# Fitting a minibinder to a MarR regulator

An arginine stands out from one helix of our target, a MarR family transcriptional regulator from Lactobacillus. Around it lie a lysine, several small polar side chains and some hydrophobic surface. All structures and binding effects here are computed predictions, not measurements.

The target: MMDLGLRVKKINDLMAKRGNYELKKLGLTFSQFHSLVYLEKCAGQQAPLKQLEKHFEVAQTTMAGIVGRLEGKGYVRSHLAERDKRVKIVCLTDEGRQICASAKKGMHKLQEKVEQLYSRQELSQLEKYLDRLYELLAEENREACEEKR

The starting 92-residue binder: SPSNFAENDKEIRSLVKELYKILEEDEFEDENVIKRLSEIVDRVLELLKQGASSPVVQEFKYALEEIAEVDNPEVKEKGEKALEELRKYFGV

In silico complex, binder last:
């Protein structure tokens, strides 16, 4: 029997590959799309660059690179905070909102196909199984991180 | 060793920063630019094989995704092949 971790990795790899295919039609990378989704959920559809760095767990230069690519496409814009000129604020544009909505629509096609595999009850149970597994692994990793400190 | 990872992480992050600068300048008609990008990608892969932290591997993956988006067949192919190698070797 294939190990559970290997099954999850293979499924995740295939979902990512399909998702990247859908995003490629719109000229977006996976990191660009997730940055737009995050900004859309932030208050005022904007966030300090440092907040993005922390959320995505990447170095400043990497996050600035992703933001720079998004700025070049017109999906975000940046300005310095009035209260602190050392703080760069990244804001979602109207075009950014529109492309994010288009990308979400493309991604929903796969979700619809997955939902056709199962009854509503089966999907609910699958979600419960996955949630329980997630909680166990999140706790195990938090404990390992604390021990490493 | 942890100190070796720290040195490799620092060099990789510097190289990734240069990759983003190359992507921003978007001068892929110049063969020297393509050559430099290719050298950086190969060097980062080499450093990753020596050892690097998980966040740095992910940061390089993000840069490769951008490279694979470039509208230049040679650059796009380099990014795609490096992503495949990253997936096979590092499981990402």

That arginine is the target's Arg69. The binder approaches the site mainly with helices 1 and 3. Each mutant is compared with the reference, the best design so far.

## 1. What does K17T/Y62E/E69Y do?

Binding is predicted to weaken sharply. In the reference, the binder's Lys17 rests on target Thr61, its Tyr62 covers target Ser31, Val58 and Ile66, and its Glu69 pairs with target Lys73. The mutant has no reliable placement. Putting charge against hydrophobic surface and removing a salt bridge could both hurt, but their effects cannot be separated.

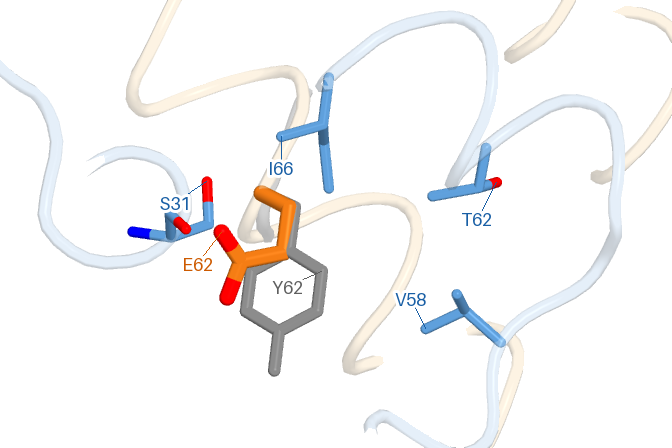
Y62E, overlaid on the reference pose near target Ser31, Val58, Thr62 and Ile66, with the old side chain gray, the new one orange and target residues blue. Dashes in these pictures mark polar contacts in a single prediction; the text counts only contacts that most of the models share.

## 2. How does K17D fare?

This charge reversal in helix 1 is predicted to weaken binding. Asp17 still touches target Thr61 and adds a hydrogen bond to it, while binder Glu65 gains one to the backbone of target Ser31. These contacts do not explain the loss.

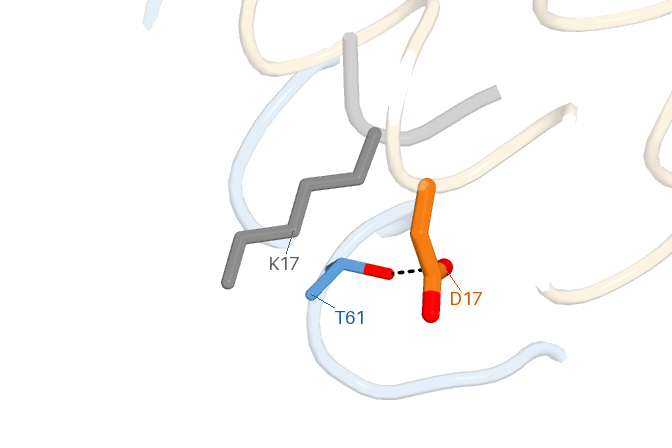
K17D beside target Thr61.

## 3. What happens with Y20F/Y62D/E69N?

Predicted binding falls steeply, and the model cannot settle on a pose. Binder Tyr20, which lay against target Thr62 and Gly65, loses only its hydroxyl. As in the first mutant, though, binder position 62 turns acidic and position 69 loses its charge, which casts suspicion on that pair.

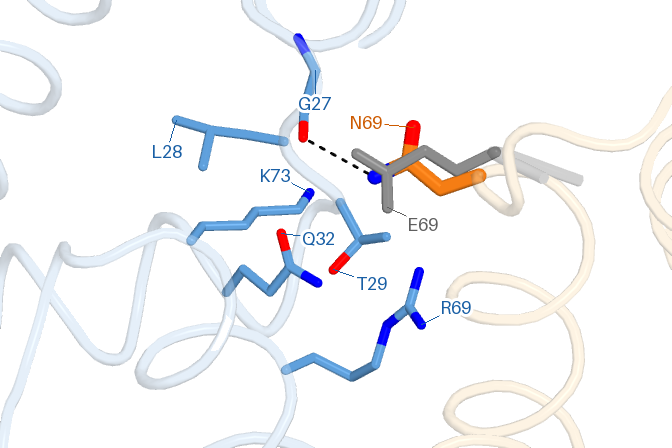
E69N with target Thr29, Gln32, Arg69 and Lys73.

## 4. Does R43K matter?

Predicted binding is essentially unchanged. Neither side chain at this helix 2 position keeps a steady hold on the target. The salt bridge from binder Glu80 to target Lys24 disappears at no evident cost, and the reference stays.

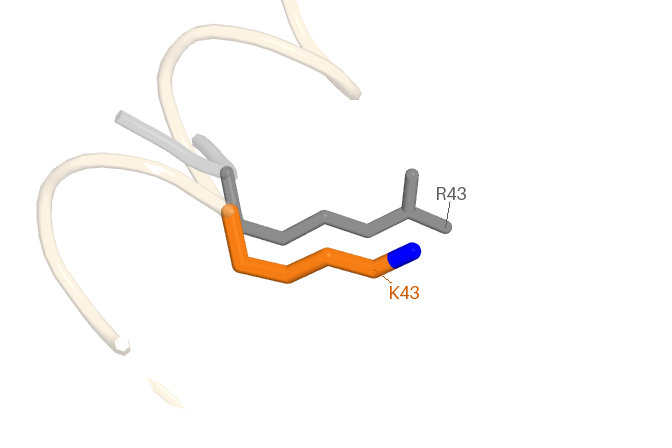
R43K, with no target residue close enough to draw.

## 5. What comes of E27Q/Y62M/E66Q?

Together they are predicted to strengthen binding, and this mutant becomes the reference. Binder Met62 keeps the tyrosine's contacts with target Val58 and Ile66 but leaves Ser31. Binder Gln66 gives up the salt bridge to target Arg69, yet adds a hydrogen bond to Ser31 alongside those to Thr29 and Gln32. Binder Glu65 also bonds to target Ser31.

An amide both donates and accepts hydrogen bonds, which may suit this polar patch. Binder position 27, in a loop, makes no lasting contact either way. No single mutation can claim the gain.

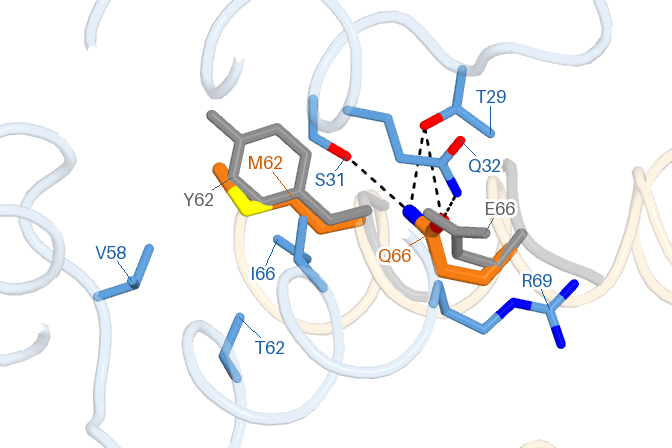
E66Q and Y62M among target Thr29, Ser31, Gln32, Val58, Ile66 and Arg69.

## 6. How does Q66N/E69N/V70M compare?

It is predicted to weaken binding greatly, leaving no dependable pose. Binder Asn66 may be too short for glutamine's hydrogen bonds, and Asn69 cannot form glutamate's salt bridges to target Arg69 and Lys73. The binder's loop residue Val70 only grazed target Arg69, so its replacement seems a less likely cause.

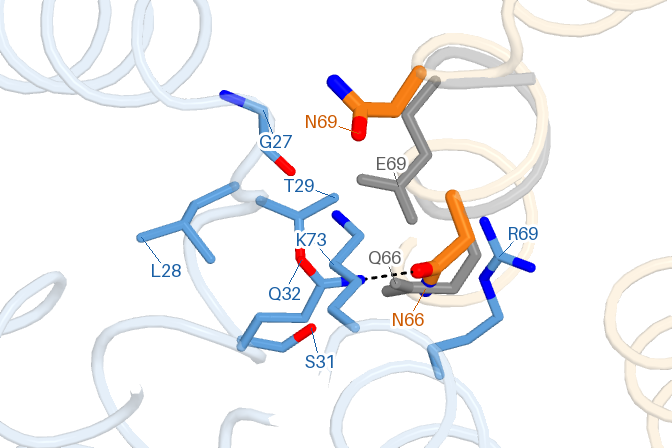
E69N and Q66N near target Thr29, Ser31, Gln32, Arg69 and Lys73.

## 7. What does Y20Q change?

Predicted binding stays about level, so the reference stands. Binder residue 20 shifts from target Gly65 to Thr61 and Thr62. Smaller contacts appear along helix 3, but binder Gln66 loses its hydrogen bonds to target Thr29, Ser31 and Gln32. The gains and losses may cancel.

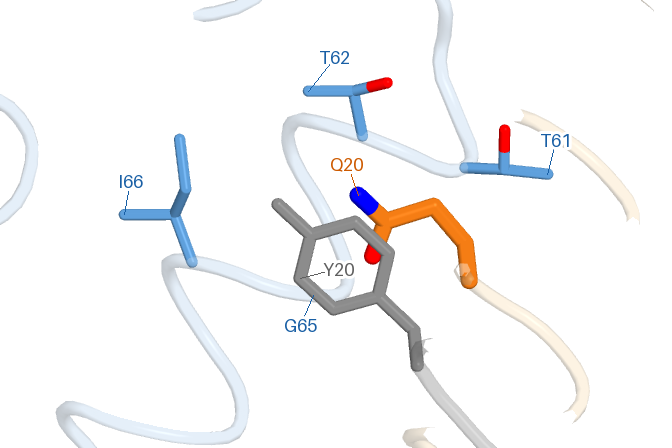
Y20Q beside target Thr61, Thr62, Gly65 and Ile66.

## 8. What is the effect of R87D?

The model predicts weaker binding, although neither residue at this helix 4 position steadily touches the target. Elsewhere, binder Gln66 loses its bond to target Thr29, and binder Glu59 and Glu69 lose some packing. Any effect is presumably indirect, and its cause is unclear.

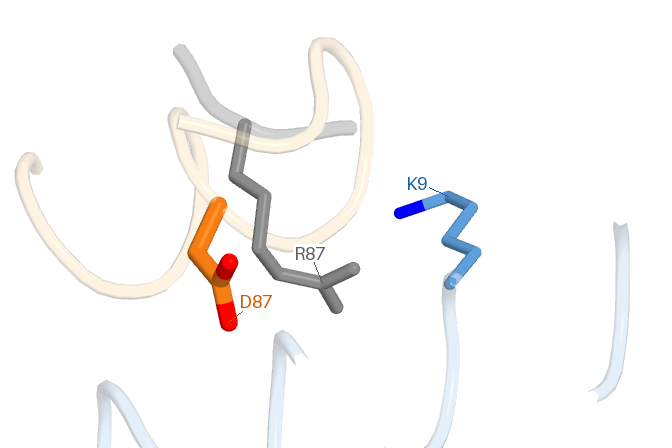
R87D with target Lys9.

## 9. How does Y20M do?

Methionine is predicted to strengthen binding, giving a new reference. Like glutamine, it moves from target Gly65 onto Thr61 and Thr62, where its flexible, nonpolar chain may better suit the threonine methyl groups. Binder Met62 now also reaches target Ser31 and Phe56, and binder Glu65 bonds to target Thr29. This apparently outweighs binder Gln66 losing its bonds to target Thr29 and Ser31.

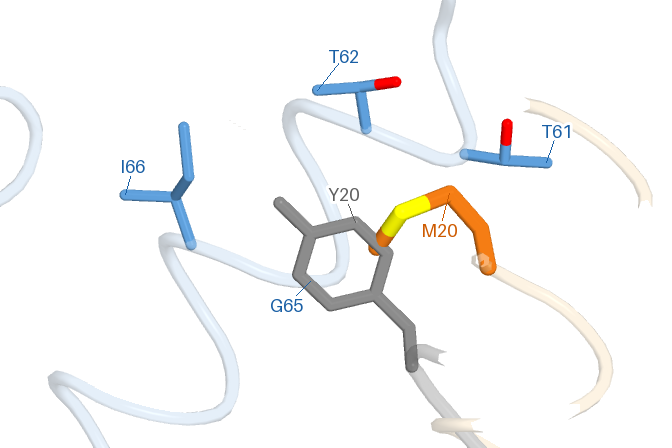
Y20M against target Thr61, Thr62, Gly65 and Ile66.

## 10. What follows from E65K?

A large drop in binding is predicted. Binder Glu65 packed against target Thr29 and Phe30, and hydrogen-bonded to Thr29 and to both the side chain and backbone of Ser31. Lysine's amine cannot accept hydrogen bonds, a plausible reason why no convincing pose remains.

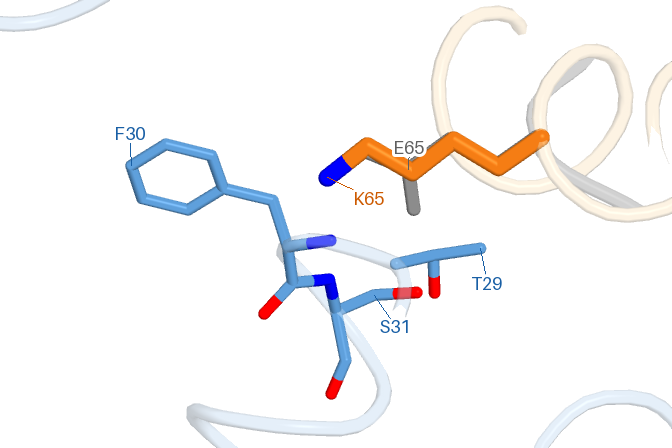
E65K, overlaid on the reference pose beside target Thr29, Phe30 and Ser31.

## 11. Where does M62A lead?

It is predicted to weaken binding. Binder Met62 sat against target Ser31, Phe56, Val58 and Ile66, whereas alanine merely brushes Ser31, Thr62 and Ile66. New contacts elsewhere, including binder Lys61 on target Phe30, apparently cannot make up for the uncovered hydrophobic patch.

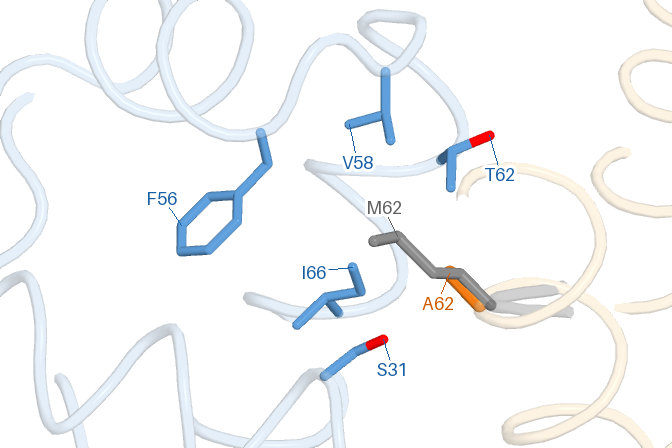
M62A facing target Ser31, Phe56, Val58, Thr62 and Ile66.

## 12. What about K17R/E65L/E69D?

The trio is predicted to weaken binding severely, with no trustworthy pose. Binder Lys17 had only skimmed target Thr61, and Asp69 preserves the charge facing target Arg69 and Lys73. Leu65, however, cannot make glutamate's side-chain hydrogen bonds to target Thr29 and Ser31, making it the likeliest cause.

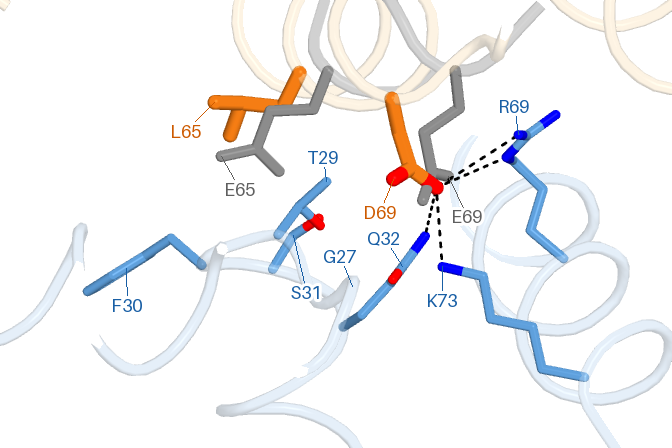
E69D and E65L near target Thr29, Phe30, Ser31, Gln32, Arg69 and Lys73.

## 13. What does E69D do alone?

By itself it is predicted to strengthen binding, and it is carried forward. Binder Asp69 keeps the salt bridges to target Arg69 and Lys73 and the hydrogen bond to Gln32, while its backbone gains a bond to Arg69. Binder Gln66 regains target Ser31, and binder Met20 adds target Gly65. The shorter acid may let helix 3 sit more snugly. The previous mutant's loss therefore probably came from its other mutations.

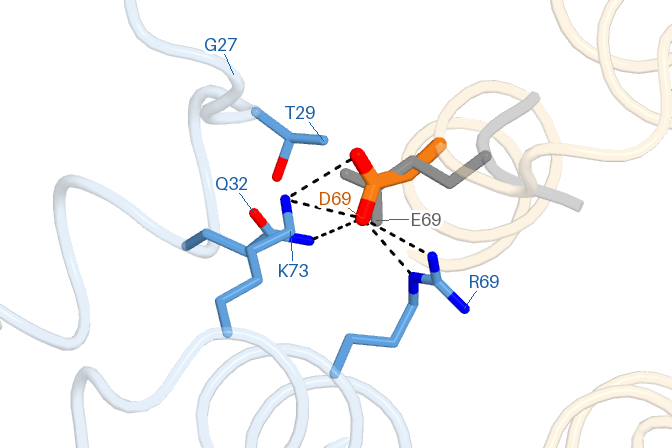
E69D among target Thr29, Gln32, Arg69 and Lys73.

## 14. Does F5I/I67V/V70E make a difference?

Predicted binding hardly moves, and the reference is retained. Binder positions 5 and 67 have no steady target contact before or after. Binder Glu70 turns valine's glancing touch into a salt bridge with target Arg69, perhaps adding little because Asp69 already pairs with it.

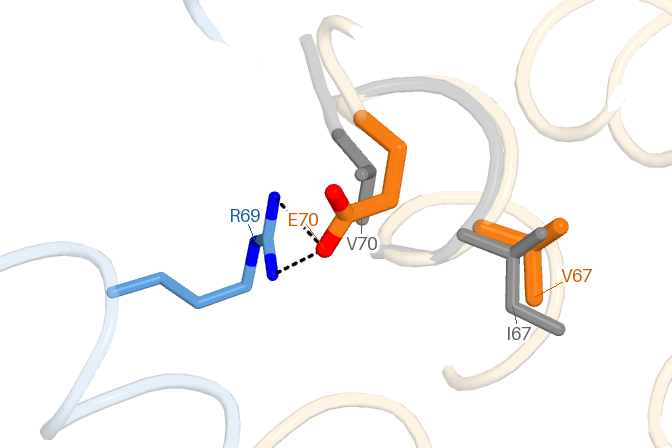
V70E and I67V with target Arg69.

## 15. How does D69G turn out?

Glycine is predicted to weaken binding drastically, and the pose becomes uncertain. It removes the binder carboxylate that engaged target Gln32, Arg69 and Lys73, and may also loosen helix 3. As a lone mutation, it supports the suspicion about earlier mutants that lacked an acid here.

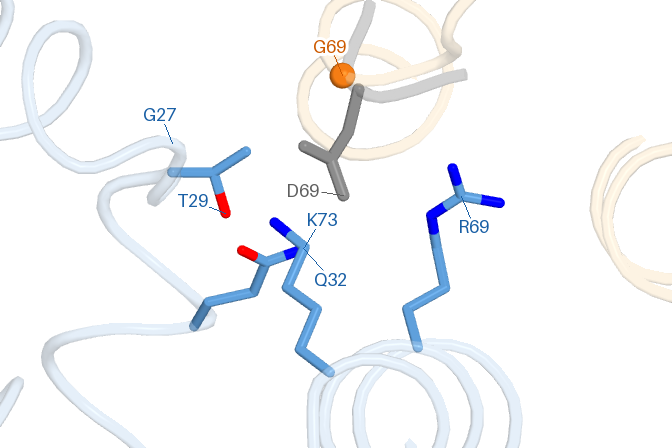
D69G near target Thr29, Gln32, Arg69 and Lys73.

## What the target wants

The best design carries Y20M/E27Q/Y62M/E66Q/E69D and is predicted to bind far more strongly than the start, with a confidently modelled interface.

Its sequence: SPSNFAENDKEIRSLVKELMKILEEDQFEDENVIKRLSEIVDRVLELLKQGASSPVVQEFKMALEQIADVDNPEVKEKGEKALEELRKYFGV

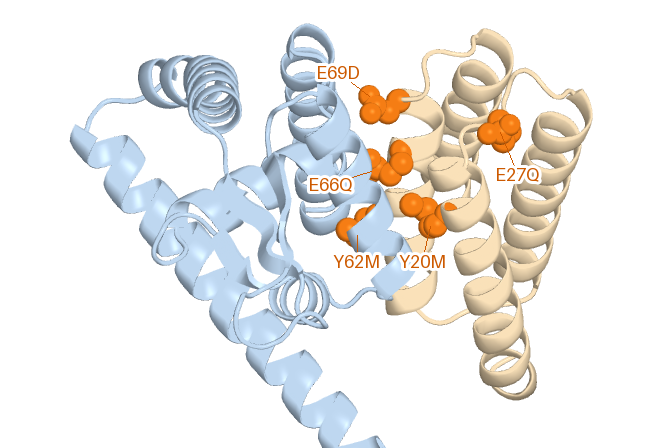
The final complex, with the target pale blue, the binder pale orange and side chains that differ from the start as orange spheres.

The predictions favor an interface carried by binder helix 3. Position 69 calls for an acid, preferably aspartate, facing target Arg69 and Lys73. Position 65 suits glutamate, accepting hydrogen bonds from target Ser31. Position 62 needs hydrophobic bulk, such as methionine, against target Phe56, Val58 and Ile66. Gln66 fits beside target Ser31 and Gln32, though it was never tested alone.

On helix 1, the predictions favor Met20 over target Thr61, Thr62 and Gly65. Binder Glu59 bonds to target Ala59 and Thr62, and binder Glu80 pairs with target Lys24, but neither was varied.

The model argues against removing the acid at binder position 65 or 69, shrinking 62 to alanine, or placing aspartate at 17 or 87. An extra hydrogen bond or salt bridge does not by itself ensure stronger predicted binding.